User: The target is an HPr-rel-A system PqqD family peptide chaperone from unclassified Sphingobium, possibly just one domain of it: MTVPTRYRAAPATDLIVRALDDITLIYHRPSSQTHMVASPVPEILDALRTTPLTAPLPEREGPGVGSERSEPPAHATQTPAQILTTLSTHFDLGDPATARPVIAAHLEEMVALGLIHRA

The starting nanobody, numbered sequentially along its chain, is: QVQLQESGGGLVQAGGSLRLSCKASGIDFSDYHFTWYRQAPGKERELVALIANDGITKTVDSVKGRFTISRDNVQNTVYLEMNNLKPEDTAVYYCNAFSLITDEDYWGQGTQVTVSS

Backbone model:
Amino acid sequence: MTVPTRYRAAPATDLIVRALDDITLIYHRPSSQTHMVASPVPEILDALRTTPLTAPLPEREGPGVGSERSEPPAHATQTPAQILTTLSTHFDLGDPATARPVIAAHLEEMVALGLIHRA
Amino acid sequence: QVQLQESGGGLVQAGGSLRLSCKASGIDFSDYHFTWYRQAPGKERELVALIANDGITKTVDSVKGRFTISRDNVQNTVYLEMNNLKPEDTAVYYCNAFSLITDEDYWGQGTQVTVSS
């Protein structure tokens, strides 16, 4: 019955990201807070940021179509399953059934920190 | 002129303790994040601990539970408390200060820590 939760990265201008070996600092401009994170959080953020959020949507650009509400392109938001698939191309995450709840927990933590948003 | 001055290194027996200090001048101390790195002979420099400008800390797994990083924003000093020292902790320890906003990065000259068995 339920549509899978979808996630979107915070705007690129909201975040400053700096990797330090296996620790990554993320400064969140709106809150003026710095977060220290480790894998897979930086990789999740990167996966979401490679979605073309910077391309103008045909938001109201196709106003002649009579629809003023355009969803961001599918690439602007992702489900936990899509994120897991992307991460698995770069990391050995082990058994997908075990990895998915872990990724989902990280996604909700990242929402709480303001690094990503529910779509 | 920005200066980072490490002190507190020396020779200590295994199982012993040391406290390293990094005194900073020439920066607005409370705006900077600080790290301790170490480099053993013949090895690459590695991160040991990090303390953010707001006081949140991280330590690497190899020293977790043994080393504690802290900062004193009044004395403009960062500390590394090193307990239960092991011979593999022998290295030159470096203090690093950086700002994410200005992309500035400063290093101390290092202090030697030697742990004998």
């Amino acid at each position: 019955m339920t549509v899978p939760t979808r996630y979107r990265a915070a705007p690129a201008t909201d975040l400053i990201v700096r990797a330090l070996d296996d620790i990554t600092l993320i400064y969140h401009r709106p809150s003026s807070q710095t977060h220290m994170v480790a894998s897979p959080v930086p990789e999740i953020l990167d996966a979401l940021r490679t979605t073309p959020l910077t391309a103008p949507l045909p938001e109201r650009e196709g106003p002649g179509v009579g629809s003023e509400r355009s969803e961001p392109p599918a690439h602007a938001t992702q489900t936990p399953a899509q994120i897991l698939t992307t991460l698995s191309t770069h990391f050995d995450l082990g058994d997908p059934a075990t990895a998915r709840p872990v990724i989902a927990a990280h996604l909700e933590e990242m929402v709480a920190l303001g690094l990503i948003h529910r779509a | 002129q920005v200066q980072l001055q490490e002190s507190g290194g020396g020779l200590v027996q295994a199982g012993g303790s040391l406290r390293l200090s990094c005194k900073a001048s020439g920066i607005d101390f409370s705006d900077y994040h600080f790290t301790w790195y170490r480099q053993a002979p013949g090895k690459e420099r590695e991160l040991v601990a990090l303390i953010a400008n707001d006081g949140i800390t991280k330590t690497v797994d190899s020293v977790k539970g043994r080393f504690t990083i802290s900062r004193d924003n009044v004395q403009n000093t960062v500390y590394l408390e090193m307990n239960n020292l092991k011979p593999e902790d022998t290295a030159v320890y470096y203090c690093n200060a950086f700002s994410l906003i200005t992309d500035e990065d400063y290093w101390g000259q290092g202090t030697q820590v030697t742990v004998s068995s």

Every structure and binding outcome here is a prediction, with nothing measured by experiment.

Is complex formation favoured or disfavoured by L50V/D105E in the nanobody?

Expert: Favoured, by prediction, so this variant becomes the best design so far. In CDR2, L50 lies against target L20, L25 and M36. The shorter valine keeps L20 and M36 but trades L25 for I23, while the binder's framework L47 also reaches L20. In CDR3, E105 retains the aspartate's salt bridge to target R18. Valine may fit this hydrophobic patch more snugly, but the pair does not show which change helps.

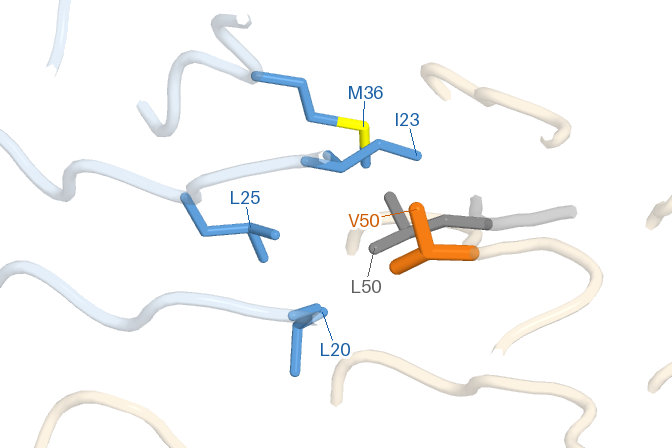
L50V beside target L20, I23, L25 and M36, with the old side chain gray, the new one orange and target residues blue. These views use one predicted model apiece and draw its polar contacts as dashes; the discussion ignores those that don't recur across predictions.

User: Does the F98L/I101Q variant outperform the best design so far?

Expert: No, it is predicted to bind far worse. Both positions are in CDR3, where F98 rests on target R18, L20 and L25, and I101 on target Y27. The variant has no reliable modelled placement, so its contacts are unknown. Shrinking one hydrophobic side chain while making another polar may remove too much of the loop's support.

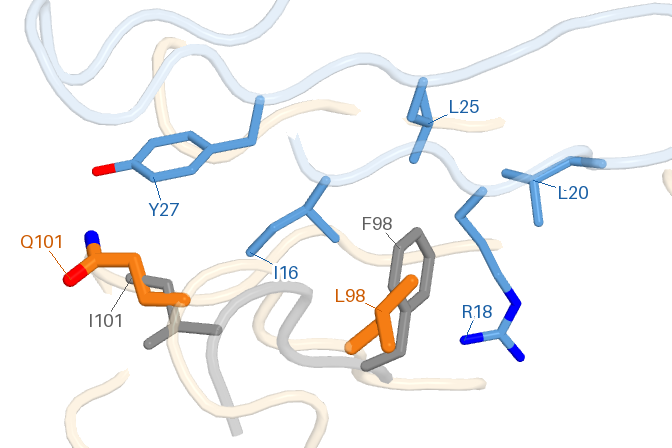
F98L/I101Q with target I16, R18, L20, L25 and Y27.

User: Would the L100M variant bind less well?

Expert: No, about as well in the prediction, and L100 stays. This CDR3 leucine touches target R18 and L25. Methionine keeps those contacts and extends to I16 and Y27, but touching more of the target brings no clear benefit here.

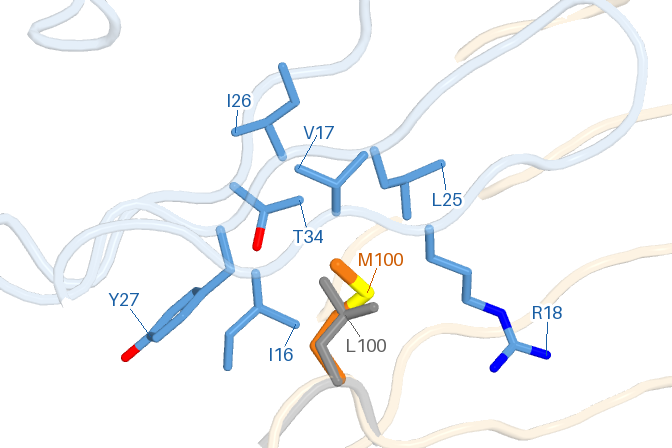
L100M amid target residues including I16, R18, L25 and Y27.

User: Does I101R favour or disfavour the complex?

Expert: It disfavours it in the model. Isoleucine offers a nonpolar surface to the ring of target Y27, and with arginine the binder cannot be placed with confidence. A long, charged side chain seems a poor substitute, which suggests that glutamine here may also have contributed to the earlier loss.

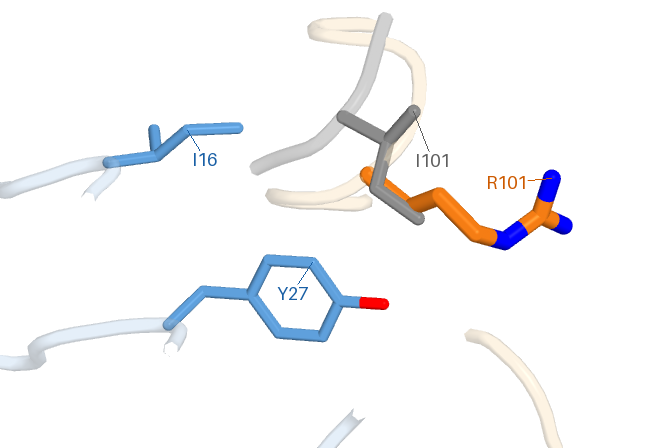
I101R near target I16 and Y27.

User: Is it correct to say that F98Y/L100T improves on the best design so far?

Expert: No, predicted binding is much weaker, and no dependable arrangement emerges. Binder F98 and L100 both cover target R18 and L25. The changes bring hydroxyl groups to that surface and shorten residue 100, which may spoil a largely nonpolar fit, though their effects cannot be separated.

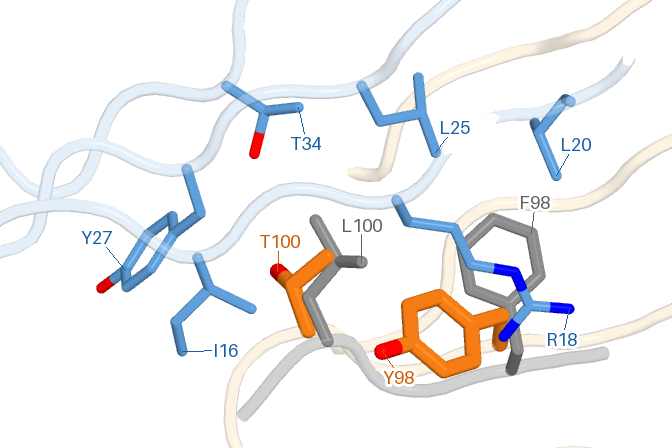
F98Y/L100T with target residues including R18, L20 and L25.

User: Would V50Y/N53L weaken binding?

Expert: Yes, the prediction is weaker binding. Y50 keeps target L20 and M36 but exchanges I23 for L25. Also in CDR2, N53 only grazes target T34, and leucine there finds no lasting contact. Elsewhere, binder H33 loses target L25 and binder F98 loses L20, so the bulky tyrosine may be crowding its neighbours off the patch.

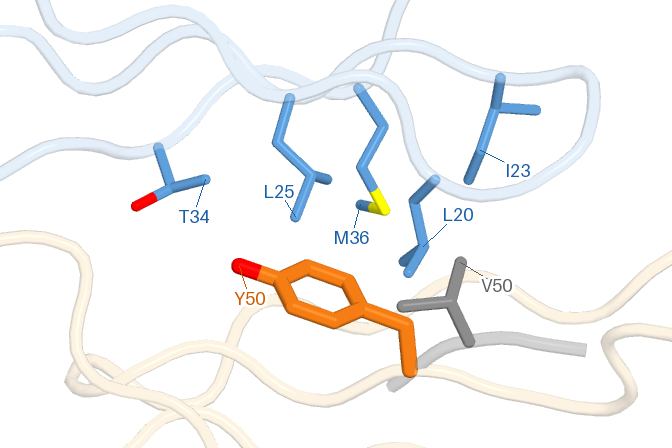
V50Y among target L20, I23, L25, T34 and M36.

User: Is complex formation helped or hindered by I51V?

Expert: Neither, as computed, so I51 is kept. Isoleucine and valine at this CDR2 position both just brush target M36, and losing a methyl group apparently matters little.

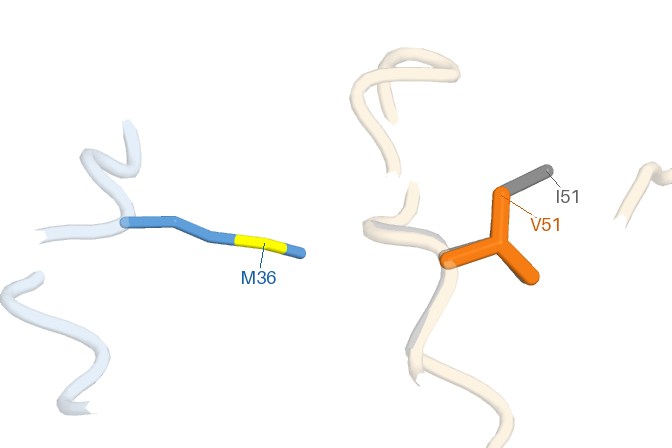
I51V next to target M36.

User: Does D54E/F98P outperform the best design so far?

Expert: No, it is expected to underperform. In CDR2, D54 hardly reaches target T34, whereas E54 lies against it and hydrogen bonds to its backbone and side chain. P98 keeps target R18 but lets go of L20 and L25.

The surroundings shift too. Binder A52 gains target T34, S99 forms a backbone hydrogen bond to R18, and I101 gains I16. However, binder L100 loses R18 and L25, and E105 loses its salt bridge. Proline's constrained backbone may reshape CDR3 at a cost the new contacts cannot repay.

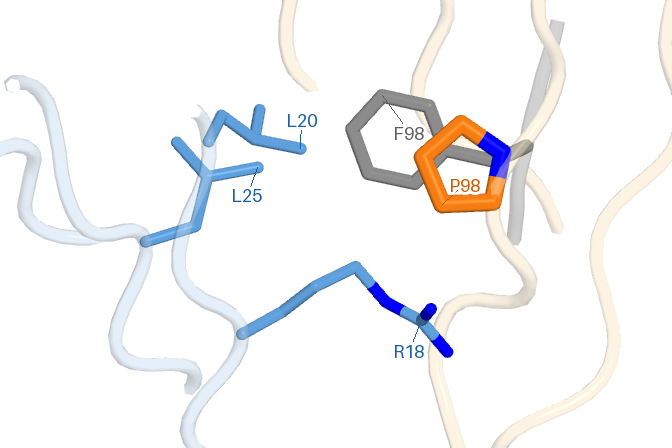
F98P with target R18, L20 and L25.

User: Would the V50I/F98W variant bind less well?

Expert: Yes, far less well by prediction, and its position on the target is uncertain. Both changes enlarge side chains that meet target L20, so together they may overfill the space around it.

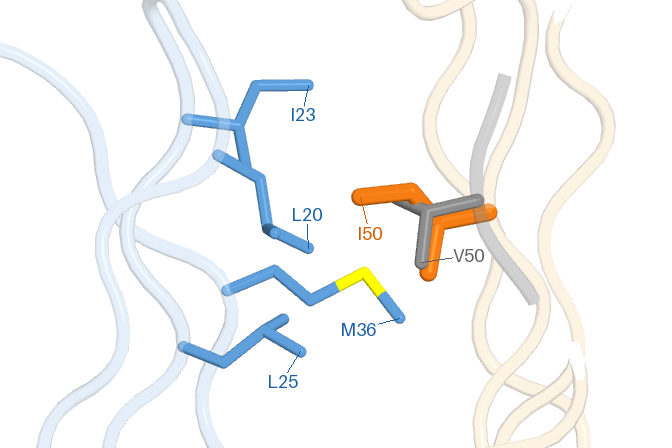
V50I beside target L20, I23, L25 and M36.

User: Is the complex favoured or disfavoured by F98W alone?

Expert: Disfavoured in the model, again without a trustworthy placement. Tryptophan may be too large for the space that phenylalanine fills over target R18, L20 and L25. The loss is smaller than with V50I included, hinting that isoleucine at 50 adds a cost in that pairing.

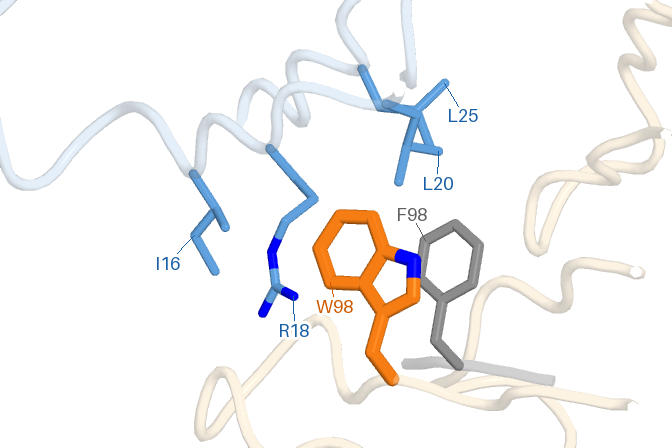
F98W with target I16, R18, L20 and L25.

User: Does D54F/F98Q do better than the best design so far?

Expert: No, its computed binding is far worse, with no settled arrangement to inspect. It puts a large ring where aspartate skims target T34, and a polar amide where phenylalanine meets target R18, L20 and L25. Either could be a chemical mismatch.

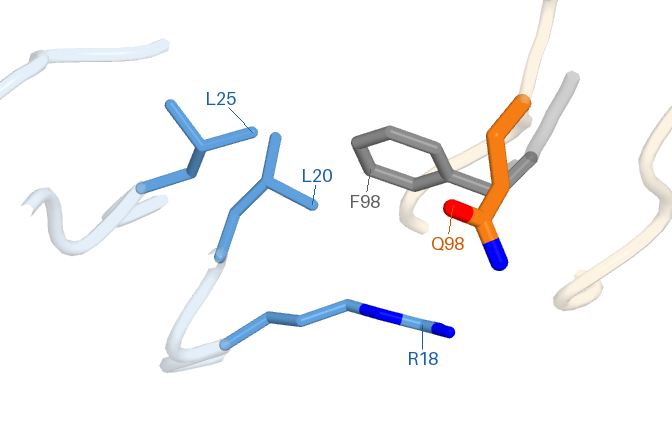
F98Q near target R18, L20 and L25.

User: Would D54E by itself bind less well?

Expert: No, it is predicted to bind better, and it joins L50V/D105E in the best design so far. Glutamate keeps the charge and adds a methylene group. That extra reach apparently turns a glancing touch on target T34 into close contact, with hydrogen bonds to its backbone and side chain. This also points to proline as the liability in D54E/F98P.

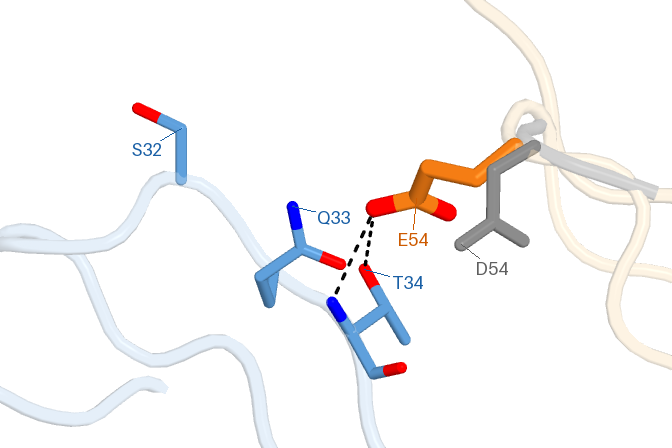
D54E beside target S32, Q33 and T34.

User: Does I51G/F98I favour or disfavour complex formation?

Expert: It strongly disfavours it in the prediction, which gives no reliable placement. Binder I51 makes little contact with target M36, but glycine removes its side chain entirely and could loosen CDR2. Isoleucine at 98 branches close to the backbone and may fit poorly over target R18, L20 and L25. Either change could be responsible.

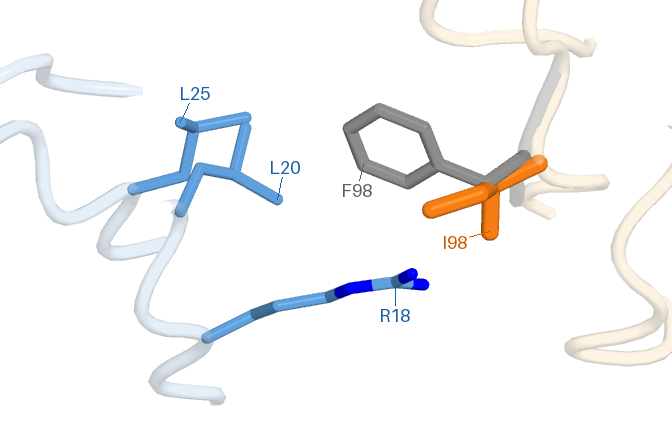
F98I with target R18, L20 and L25, the variant laid onto the earlier design's pose.

User: Is it correct that H33F/D103E outperforms the best design so far?

Expert: No, it is modelled as much worse. In CDR1, F33 touches target L25 and T34, just as H33 does. In CDR3, residue 103 moves from a faint contact with target R18 to a faint one with I16, which binder L100 also gains. Meanwhile, binder V50 loses target L20 and I23, and E54 loses its hydrogen bond to the T34 side chain. Those CDR2 losses may explain the drop, though it is unclear which change causes them.

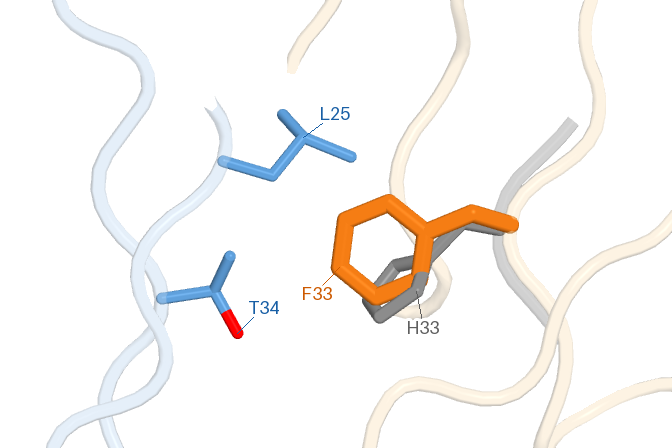
H33F against target L25 and T34.

User: Would I56Y/F98Y bind the target less well?

Expert: Yes, much less well by prediction, and the model finds no convincing placement. I56 in CDR2 sits lightly against target T34 and M36, while F98 covers R18, L20 and L25. Both variants containing Y98 fare badly, so its hydroxyl may be unwelcome near the target leucines, but each carries another change.

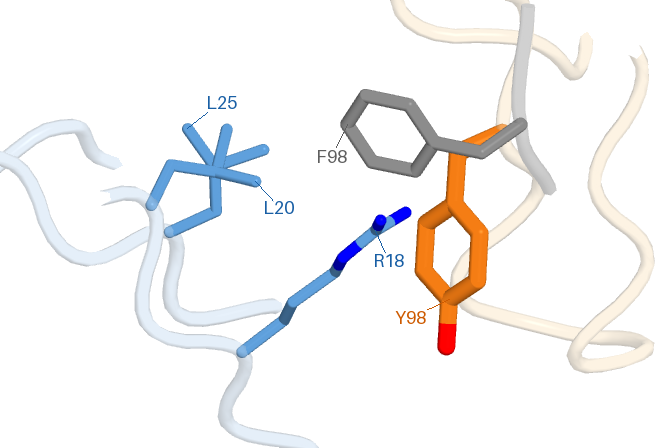
F98Y with target R18, L20 and L25.

User: Is complex formation favoured or disfavoured by A52L/F98L?

Expert: Favoured, as computed, and both changes enter the best design so far. In CDR2, A52 scarcely reaches target T34 and M36, whereas leucine settles against both and against L25. L98 keeps target R18 but gives up L20 and L25. Binder H33 also loses L25, V50 loses I23, and E54 loses its hydrogen bond to the T34 backbone.

One reading is that L52 takes over the covering of target L25, making a smaller residue at 98 acceptable. That would fit the poor result for F98L/I101Q, which still has A52, but neither leucine is tested alone.

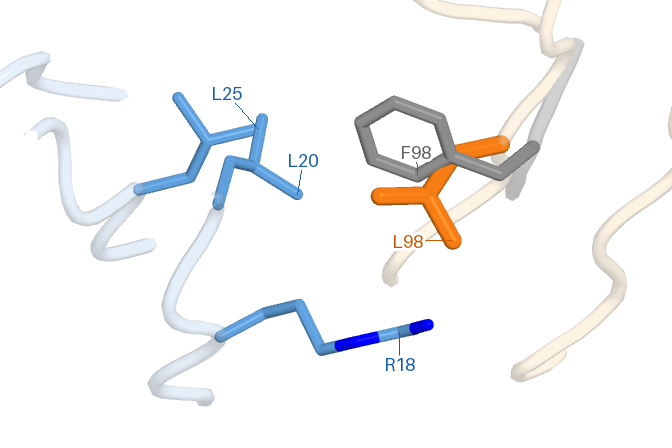
F98L beside target R18, L20 and L25.

User: Does the V50Q variant outperform that design?

Expert: No, it is predicted to bind far more weakly. V50 touches target L20 and M36, while glutamine keeps M36 and swaps L20 for L25. Binder E54 regains its hydrogen bond to the backbone of target T34, without rescuing the variant. Placing a polar amide among hydrophobic side chains probably costs more than that bond returns.

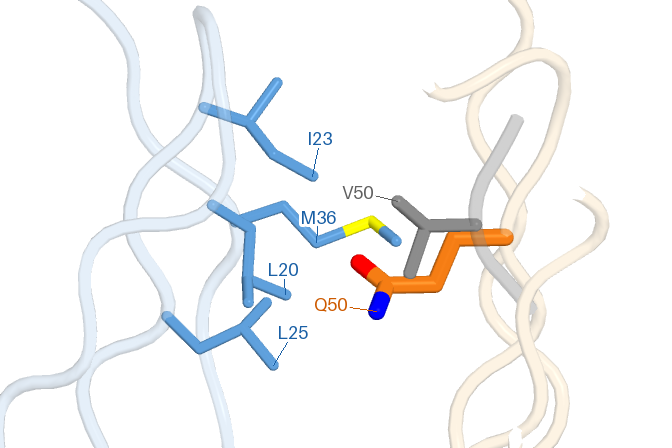
V50Q among target L20, I23, L25 and M36.

User: Would going back with E105D weaken binding?

Expert: No, expected binding is about the same, and E105 stays. Either acid forms the salt bridge with target R18, so length seems to matter little. This suggests that L50V drives the gain from L50V/D105E, although the surrounding design now differs.

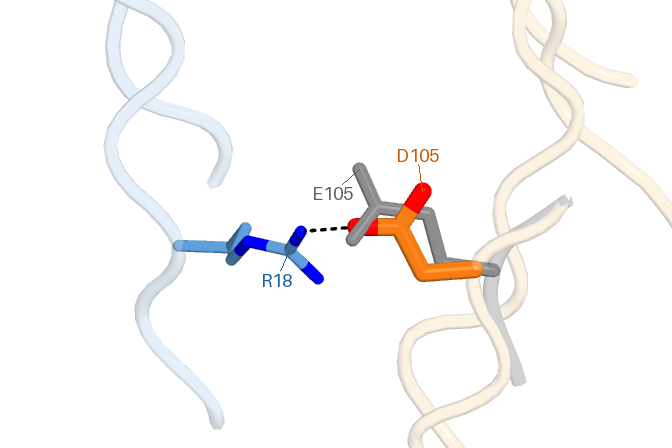
E105D with target R18.

User: Is the complex favoured or disfavoured by H33Q/V50W?

Expert: Heavily disfavoured in the prediction, with no credible placement. Binder H33 rests on target T34, and V50 on L20 and M36. Tryptophan may be too bulky at 50, in keeping with the tyrosine variant, but losing the histidine ring could also contribute.

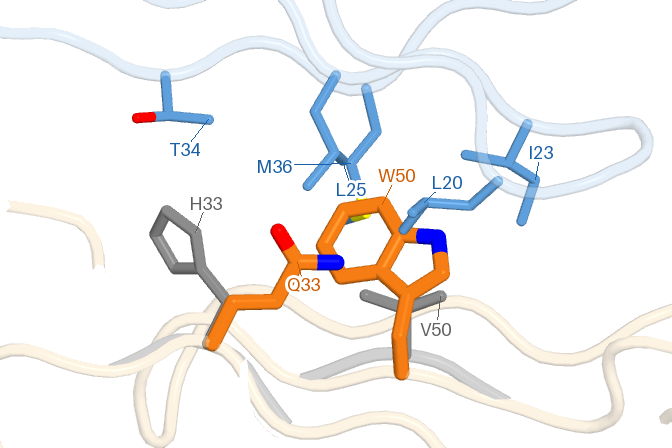
H33Q/V50W with target L20, I23, L25, T34 and M36, the variant laid onto the earlier design's pose.

User: Which design is best overall?

Expert: The one carrying L50V/A52L/D54E/F98L/D105E. It is predicted to bind far better than the starting nanobody, with moderate confidence in the modelled interface. Its sequence is: QVQLQESGGGLVQAGGSLRLSCKASGIDFSDYHFTWYRQAPGKERELVAVILNEGITKTVDSVKGRFTISRDNVQNTVYLEMNNLKPEDTAVYYCNALSLITDEEYWGQGTQVTVSS

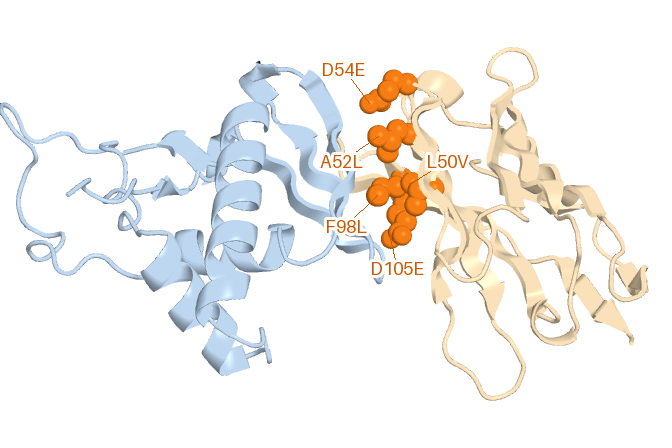
The whole final complex, with the target pale blue, the binder pale orange and the side chains that differ from the start as orange spheres.

User: What does this target want from a binder?

Expert: The predictions favour well-fitted hydrophobic cover over the target's strand residues L20, I23, L25 and M36. In the binder, that means a compact valine at 50 and leucine at 52, supported by I56 and K58 on target M36, with K58 also on I23. Framework L47 touches target I23 and makes a backbone hydrogen bond to the loop residue D21. Near target T34, binder H33 is retained and glutamate is preferred to aspartate at 54, although its hydrogen bonding varies between designs.

In CDR3, the predictions favour phenylalanine at 98, or leucine when paired with L52, along with leucine or methionine at 100 and isoleucine at 101 against target Y27. Target R18 is met by the nonpolar side chains at 98 and 100 and by salt bridges from D103 and either acid at 105.

They argue against glutamine at 50, tryptophan or proline at 98, and arginine at 101. Large rings at 50 and polar residues at 98 also look unfavourable, though that evidence comes only from paired changes. Extra contacts alone do not ensure better predicted binding, especially when neighbouring residues lose theirs.